# Reading a nanobody interface on a Streptomyces sigma-70 region 2 protein

The target was an RNA polymerase sigma-70 region 2 domain-containing protein from Streptomyces, possibly a single domain of it.

Target sequence: MELSLRPRIRAGDPQAFACLFEDHAHAVYGHAVQLTEDRSTAEDVVSLTFLEAWRLRELLPDAEVSDDAGDGLRAWLFGIATNVLRNTRRSARRHRAALGVAL

Starting nanobody (VHH) sequence: QVQLVESGGGLVQAGGSLRLSCAASGRTFSILMMGWFRQAPGKEREFVAVVFVGGGSTDYAHSVKGRFTISRDNAKNTVYLQMNSLKPEDTAVYYCAVFQFPSVLRLHLYWGQGTQVTVSS

Predicted complex (target, then binder):
């Protein structure tokens, strides 16, 4: 096991980012499904959340608040997912159309 | 099962420029991020630049911002790194990386073999 995962994510370590995804993607999906009631939209929210988490990686919270080891990261990701959904309601159709052609 | 082939590395004087390219082949569907990482001797591999598929937005390490430009050719699954105003500190093996999301909850990370960039003072 490497040192703490959080500093590696902040530094842009792609393996640490993959671990973040693997540890939390299911929870983010469940959160997104509750917010959207549409599986296709929820799937888009998951990937957009983790892409945005990459952009915001230097703001990843410290484990200073001692709730549970993973709860701070999960709450942070849920906050991003909520903002992604809010911000993408107008843009989501245009973004999905562009990805659908490219995919 | 994505294969990545880097090219464009070499020896260049400080202040010079190089352009790296990386072609992705194989099962290249659902690639959402492509980018470059580098590793200098005795140091950890570090982030350089990524491009996000779909929106075309980009992100850069602070040390290269303003000097390096990442771009993508969607038709060829190829990513480029234009490196200008090169410094000796940029000397490293540069690795192409691809983040593939083949299903809703899976992420695969693929690496190229690397290309050496050497910047002499």
């Amino acid at each position: 096991m490497e040192l703490s995962l959080r500093p590696r994510i902040r530094a842009g370590d792609p393996q640490a980012f993959a671990c973040l995804f693997e540890d939390h993607a299911h929870a983010v999906y469940g959160h997104a499904v509750q917010l959207t009631e549409d599986r296709s939209t929820a799937e888009d929210v998951v990937s957009l959340t983790f892409l945005e988490a990459w952009r915001l990686r230097e703001l990843l919270p410290d484990a200073e608040v001692s709730d549970d080891a993973g709860d701070g990261l999960r709450a942070w990701l849920f906050g991003i997912a909520t903002n992604v959904l809010r911000n993408t309601r107008r843009s989501a159709r245009r973004h999905r159309a562009a990805l659908g052609v490219a995919l | 099962q994505v294969q990545l082939v880097e090219s464009g590395g070499g020896l260049v004087q400080a202040g010079g420029s190089l352009r790296l390219s990386c072609a992705a082949s194989g099962r290249t569907f659902s690639i959402l991020m492509m980018g470059w990482f580098r590793q200098a001797p005795g140091k950890e591999r570090e982030f350089v630049a990524v491009v996000f598929v779909g929106g075309g937005s980009t992100d850069y390490a602070h040390s290269v911002k303003g000097r390096f430009t990442i771009s993508r050719d969607n038709a060829k699954n190829t990513v480029y790194l234009q490196m200008n105003s090169l410094k000796p500190e940029d000397t490293a093996v540069y690795y192409c990386a691809v983040f593939q999301f083949p299903s809703v909850l899976r992420l695969h990370l693929y690496w190229g073999q690397g290309t050496q960039v050497t910047v002499s003072s």

Numbering runs sequentially along each chain, without an antibody scheme. Nothing was measured experimentally: all structures and binding outcomes are computational predictions.

The site was mostly helical. The binder's framework, CDR1 and CDR2 gathered around target W54, with target L51 and the charged R55, R57 and E58 nearby. CDR3 lay along a hydrophobic stretch formed by target P14, F17, A18 and F21, and reached target A25, H26, Y29 and E43. Each candidate was made by mutating the incumbent, the best binder so far, and was compared with it.

## 1. S30→T, D59→T, L105→K and L107→F

Binder S30 in CDR1 had no steady partner, while D59 in CDR2 hydrogen-bonded to target W54 and formed a salt bridge with target R57. In CDR3, L105 touched target A25 and H26, and L107 touched target F17, A18 and F21. With these mutations, predicted binding came out far weaker than for the starting design, which stayed.

The candidate could not be placed reliably on the target. Losing the salt bridge may have mattered, but no mutation was isolated.

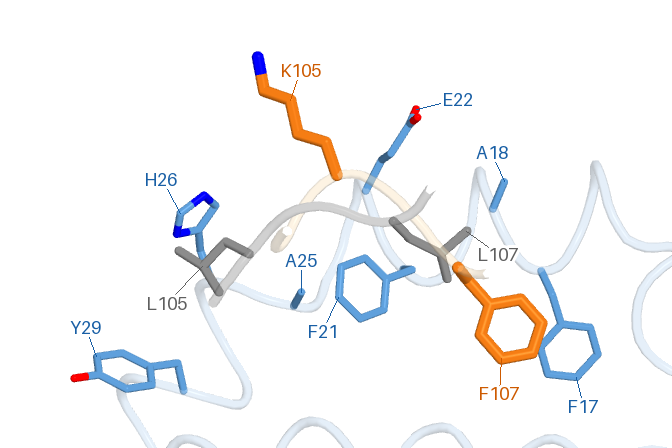
L107→F and L105→K near target F17, A18, F21, A25 and H26, with old side chains gray, new ones orange and target residues blue. Each close-up shows one of several predicted models, with close polar atoms joined by dashes; the discussion ignores those that don't recur across predictions.

## 2. L105→F

Binder L105 rested against target A25 and H26. The L105→F variant showed poorer predicted binding and was dropped.

The ring kept both partners and added target Y29, so the contacts did not explain the decline.

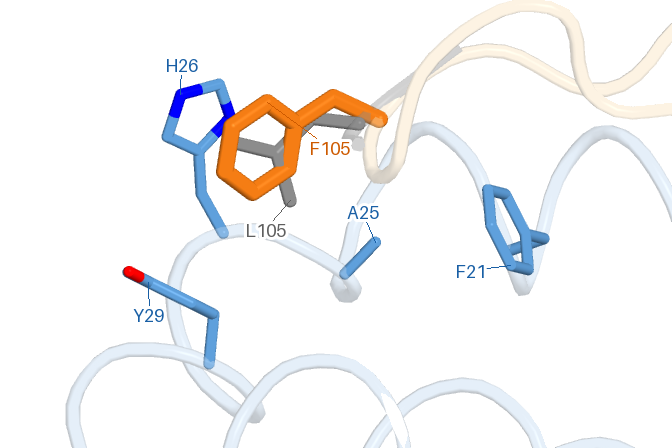
L105→F beside target A25, H26 and Y29.

## 3. G54→L, G55→V, F99→W and R106→N

The CDR2 glycines had no steady contacts. In CDR3, F99 lay against target P14 and F17, and R106 grazed target F21. With these mutations, the modelled binder appeared to bind about as tightly, and the incumbent stayed.

Tryptophan additionally reached target L51 and W54, while the other new residues made only glancing contacts. Binder F101 gained target S47 and binder L109 gained target Q15, but binder M33 left target L51 and binder L107 left target F17. Gains and losses may have cancelled.

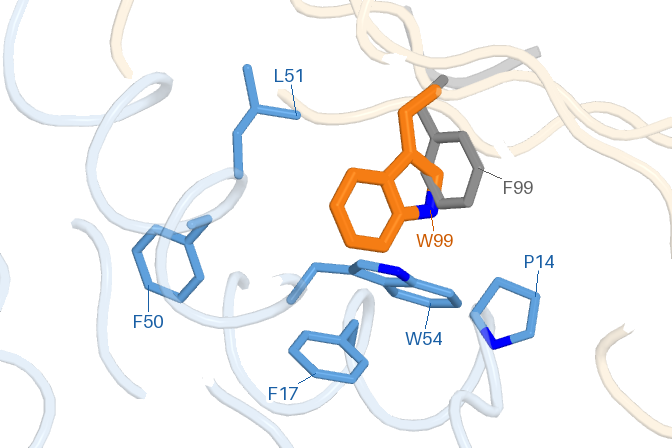
F99→W among target P14, F17, L51 and W54.

## 4. L32→F

The change was L32→F, at a CDR1 residue that only brushed target S47. The predicted hold on the target was looser, and leucine stayed.

The ring met target L51 and binder F101 gained target S47, but binder M33 lost target L51. The larger residue may have displaced its neighbour.

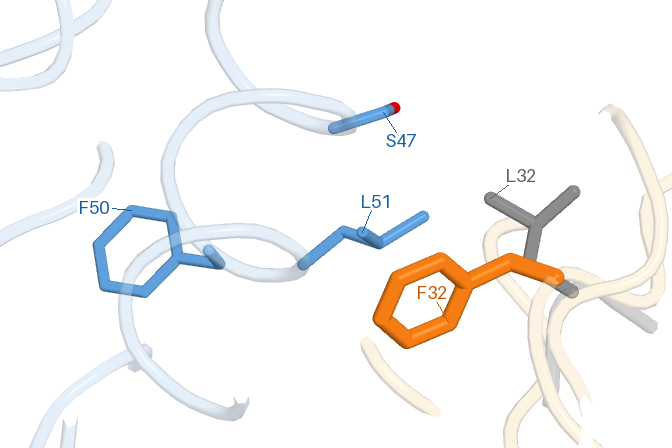
L32→F near target S47, F50 and L51.

## 5. V104→I

Binder V104 in CDR3 sat against target Y29 and E43. With V104→I, computed binding came out weaker than for the incumbent, which remained.

Isoleucine made no lasting contact, and binder M33 again lost target L51. The extra methyl group perhaps fitted poorly in this version of the loop.

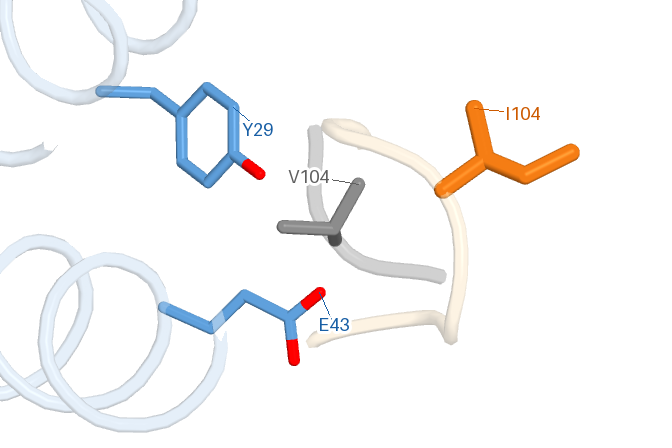
V104→I with target Y29 and E43.

## 6. S57→I

Binder S57 in CDR2 hydrogen-bonded to target R55. The S57→I variant showed better predicted binding and became the incumbent.

Isoleucine gave up that bond and only grazed target R55, so its contacts offered little explanation. An exposed hydrogen bond competes with water, and this one may have been cheap to lose.

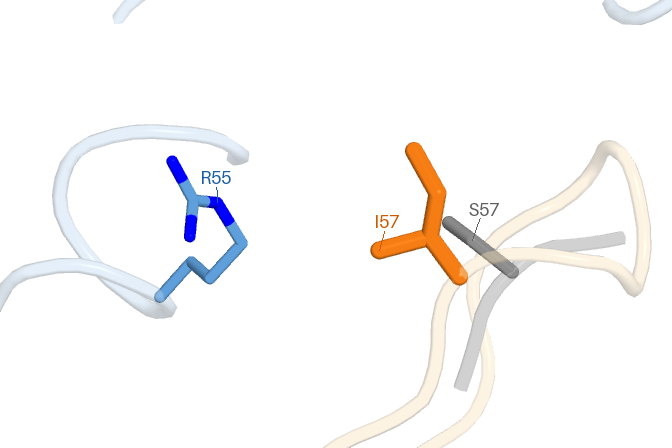
S57→I beside target R55.

## 7. L32→F

In the new incumbent, binder L32 leaned on target L51. With L32→F, the modelled binder appeared to bind far less tightly, and the mutation was discarded.

The ring still touched target L51, but binder M33 no longer did, and binder F99 and L107 both lost target F17. Crowding may have spread from CDR1 into CDR3.

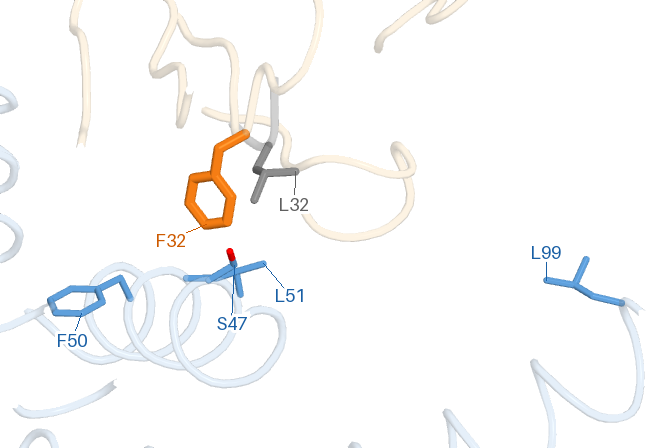
L32→F among target S47, F50, L51 and L99.

## 8. D59→F

The change was D59→F, replacing the aspartate that bonded to target W54 and R57. The predicted hold was far looser, and the incumbent stood.

No dependable binding arrangement emerged. A phenyl ring cannot reproduce a carboxylate's hydrogen bond or salt bridge, so this single mutation suggested that binder D59 was a polar anchor, although added bulk could also have hurt.

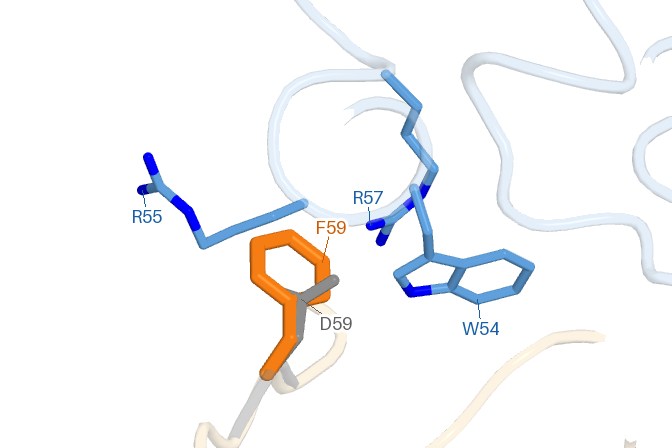
D59→F laid onto the earlier design's pose, near target W54, R55 and R57.

## 9. L105→F

Binder L105 still touched target A25 and H26, now in a design carrying S57→I. With L105→F, predicted binding came out stronger, and this candidate became the incumbent.

The ring again added target Y29. Binder V104 lost that tyrosine, while binder L32 gained target H95. Aromatic packing plausibly suited this patch, yet the ring had the same partners in candidate 2, where the prediction worsened. Its value apparently depended on the residue at binder position 57.

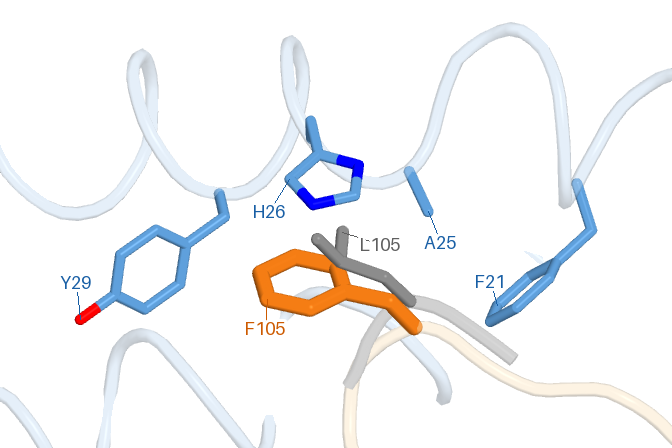
L105→F with target F21, A25, H26 and Y29.

## 10. L32→I, F52→W, V53→T and V104→A

Binder L32 touched target L51, H95 and L99. In CDR2, F52 touched target L51 and R55, and V53 touched target A98. Binder V104 met target E43 and V46. The combined variant showed much poorer predicted binding and was dropped.

Binder I32 and T53 had no steady partners, W52 kept only target L51, and A104 kept only target E43. Packing thinned at every mutated position, which probably explained the decline without identifying one cause.

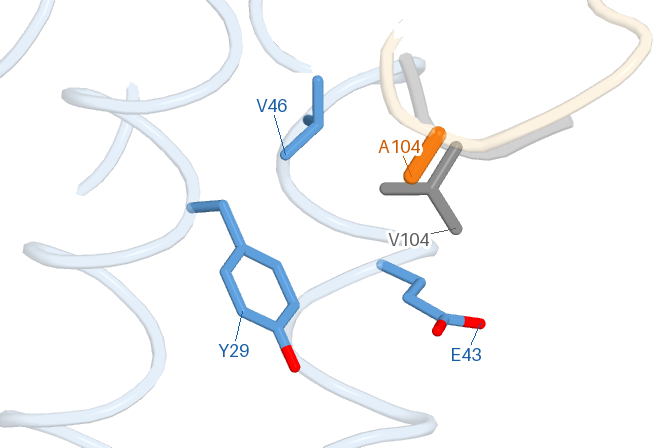
V104→A near target Y29, E43 and V46.

## 11. L32→F

Binder L32 lay against target L51, H95 and L99. With L32→F, the modelled binder appeared to bind far less tightly, so leucine remained.

The ring retained only target L51, and binder V53 lost target A98. In these surroundings, its bulk may have pushed away the target's C-terminal segment.

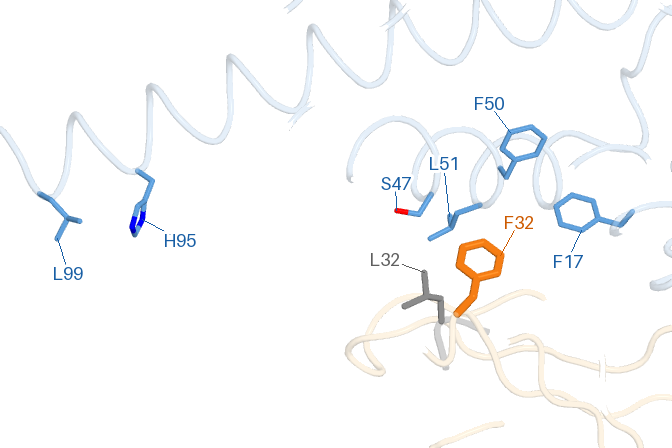
L32→F among target F50, L51, H95 and L99.

## 12. L109→G

The change was L109→G, at a CDR3 residue covering target P14 and Q15. The computed hold was far looser, and the incumbent stayed.

The model gave no trustworthy placement. Glycine removes the side chain and frees the backbone, so lost packing and a floppier loop were both plausible causes.

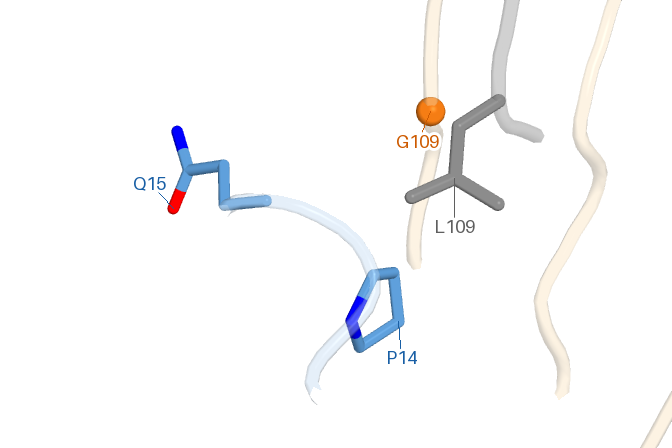
L109→G beside target P14 and Q15.

## 13. F99→V, V104→Y, F105→A and R106→Y

Within CDR3, F99 touched target P14, V104 touched target E43 and V46, F105 touched target A25, H26 and Y29, and R106 skimmed target F21. With these mutations, predicted binding came out far weaker, and none was kept.

The complex was too uncertain for contacts to be read. Removing rings in some places and adding them in others may have spoiled the loop's fit.

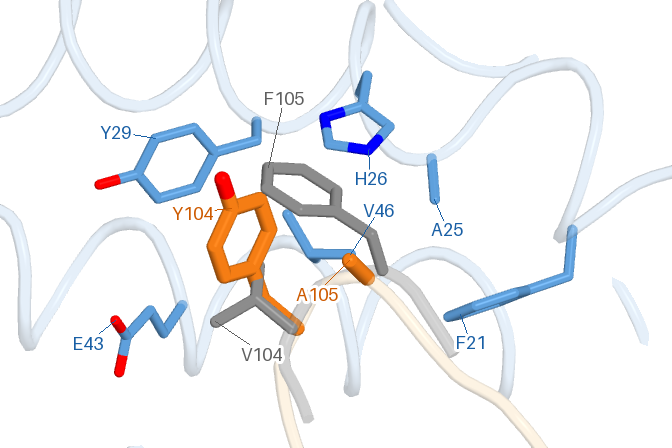
V104→Y and F105→A near target A25, H26, Y29, E43 and V46.

## 14. G54→A

Binder G54 in CDR2 had no steady target contact. The G54→A variant showed much poorer predicted binding and was set aside.

Alanine found no partner either, and binder L32 lost target H95. Contacts hardly explained so large an effect. Glycine allows backbone angles that alanine disfavors, but candidate 3 had tolerated leucine here alongside other mutations, so any need for glycine seemed to depend on context.

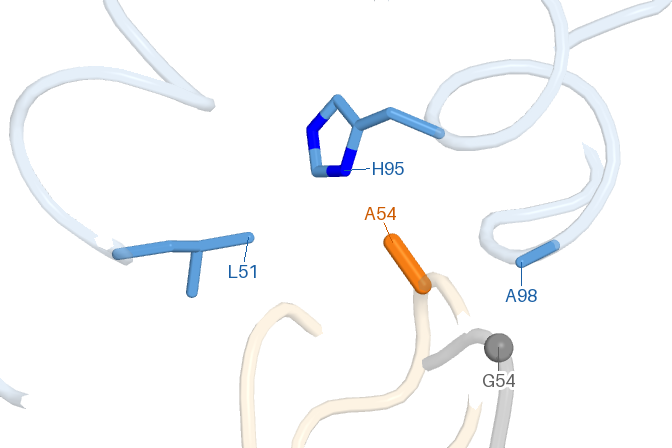
G54→A with target L51, H95 and A98.

## 15. L32→S, I57→Q, F101→I and L107→K

Binder L32 touched target L51, H95 and L99, and binder I57 now rested on target R55. In CDR3, F101 met target F21, S47 and L51, and L107 met target A18 and F21. With these mutations, the modelled binder appeared to bind far less tightly, and the incumbent remained.

No reliable pose was found. Polar or smaller side chains probably covered the hydrophobic surface poorly, though their effects could not be separated.

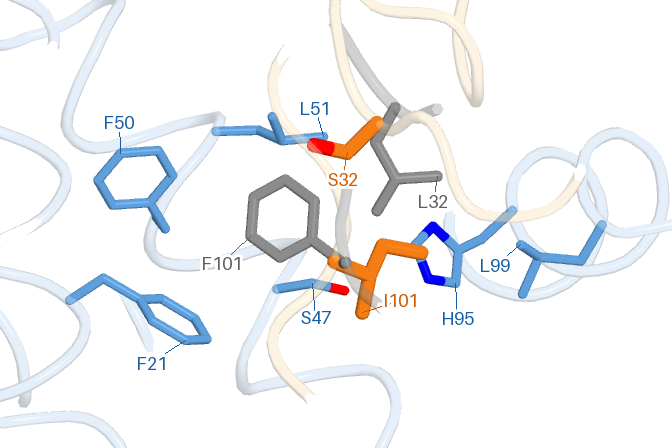
F101→I and L32→S laid onto the earlier design's pose, near target F21, S47, L51, H95 and L99.

## 16. V50→Q

The change was V50→Q, at a CDR2 residue pressed against target W54. The predicted hold was far looser, and valine stayed.

The binder's position became uncertain. Glutamine is longer and polar, and its amide may have lacked room or hydrogen-bond partners beside the tryptophan.

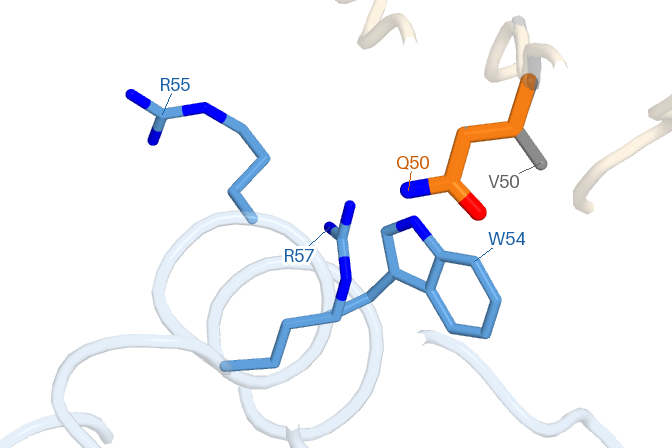
V50→Q laid onto the earlier design's pose, beside target W54, R55 and R57.

## 17. L32→F, G55→S, F99→L and P102→R

Binder L32 touched target L51, H95 and L99, and binder F99 touched target P14. Neither G55 in CDR2 nor P102 in CDR3 had a steady partner. The combined variant showed better predicted binding and became the incumbent.

Binder F32 now nestled against target F17, F50 and L51, while binder L99 only brushed target P14, F17 and A18. Binder S55 grazed target L51, and R102 stayed free. Elsewhere in the binder, I57 gained target L51 as M33 lost it, F37 lost target W54, and F52 lost target R55.

L32→F alone had always worsened the prediction. Shrinking binder residue 99 may have opened room for the ring, but no candidate isolated that pairing.

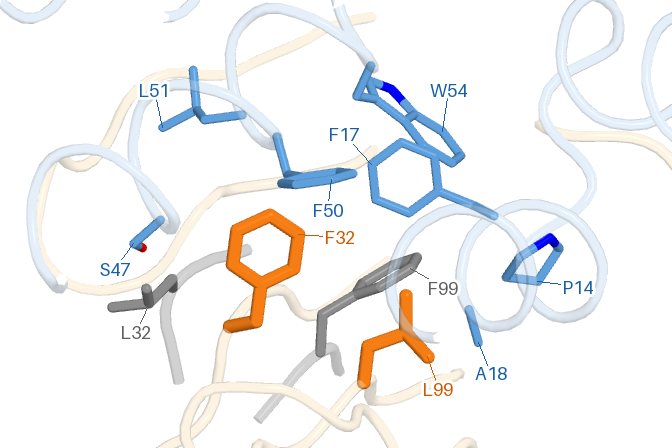
L32→F and F99→L among target P14, F17, F50 and L51.

## 18. V104→I

Binder V104 now rested only on target E43. With V104→I, predicted binding came out about equal to the incumbent's, and valine was retained.

Isoleucine touched both target Y29 and E43. The altered binder seemingly accommodated it better than in candidate 5, without benefiting from it.

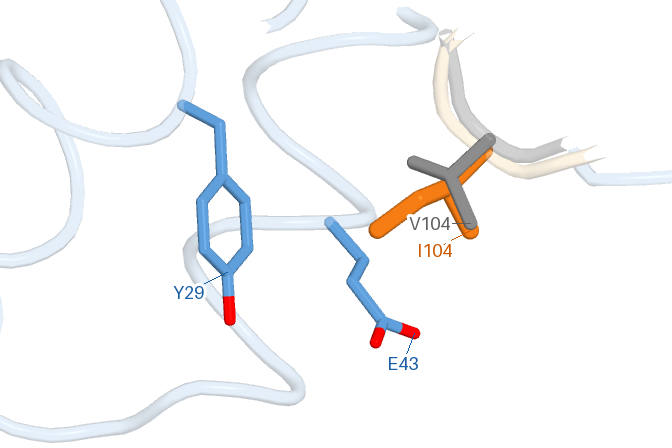
V104→I beside target Y29 and E43.

## The resulting design and what the target favors

Candidate 17 was the best overall, carrying L32→F, G55→S, S57→I, F99→L, P102→R and L105→F.

Final sequence: QVQLVESGGGLVQAGGSLRLSCAASGRTFSIFMMGWFRQAPGKEREFVAVVFVGSGITDYAHSVKGRFTISRDNAKNTVYLQMNSLKPEDTAVYYCAVLQFRSVFRLHLYWGQGTQVTVSS

Its predicted binding was far better than the starting design's. The interface was modelled with confidence and included a salt bridge from binder R106 to target E22.

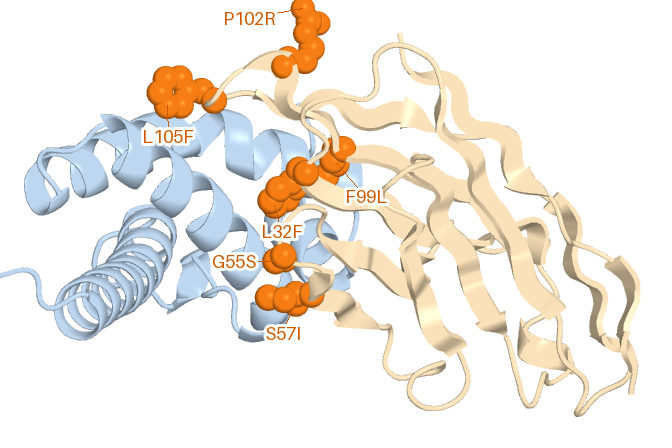
The whole final complex, with the target pale blue, the binder pale orange and side chains that differ from the start as orange spheres.

The predictions favored hydrophobic cover around target L51 and W54, supplied by binder M33, F47, V50, F52 and I57. Beside it, they favored the carboxylate of binder D59 against target W54 and R57. Binder H62 also hydrogen-bonded to target E58, though it was never varied.

Along target P14, F17, A18 and F21, the favored design used large nonpolar side chains: binder F101, L107 and L109, with framework F37 and W111. Nothing tried at binder position 104 improved on valine. Added rings were favored conditionally, with binder F105 helping only after S57→I, and F32 accepted only in a combination that included a smaller residue 99.

The predictions argued against a ring at binder position 59, a longer polar residue at 50, removing the side chain at 109, and alanine alone at 54. They also cautioned against judging a mutation by its own contacts, since the same packing could accompany opposite outcomes in different backgrounds.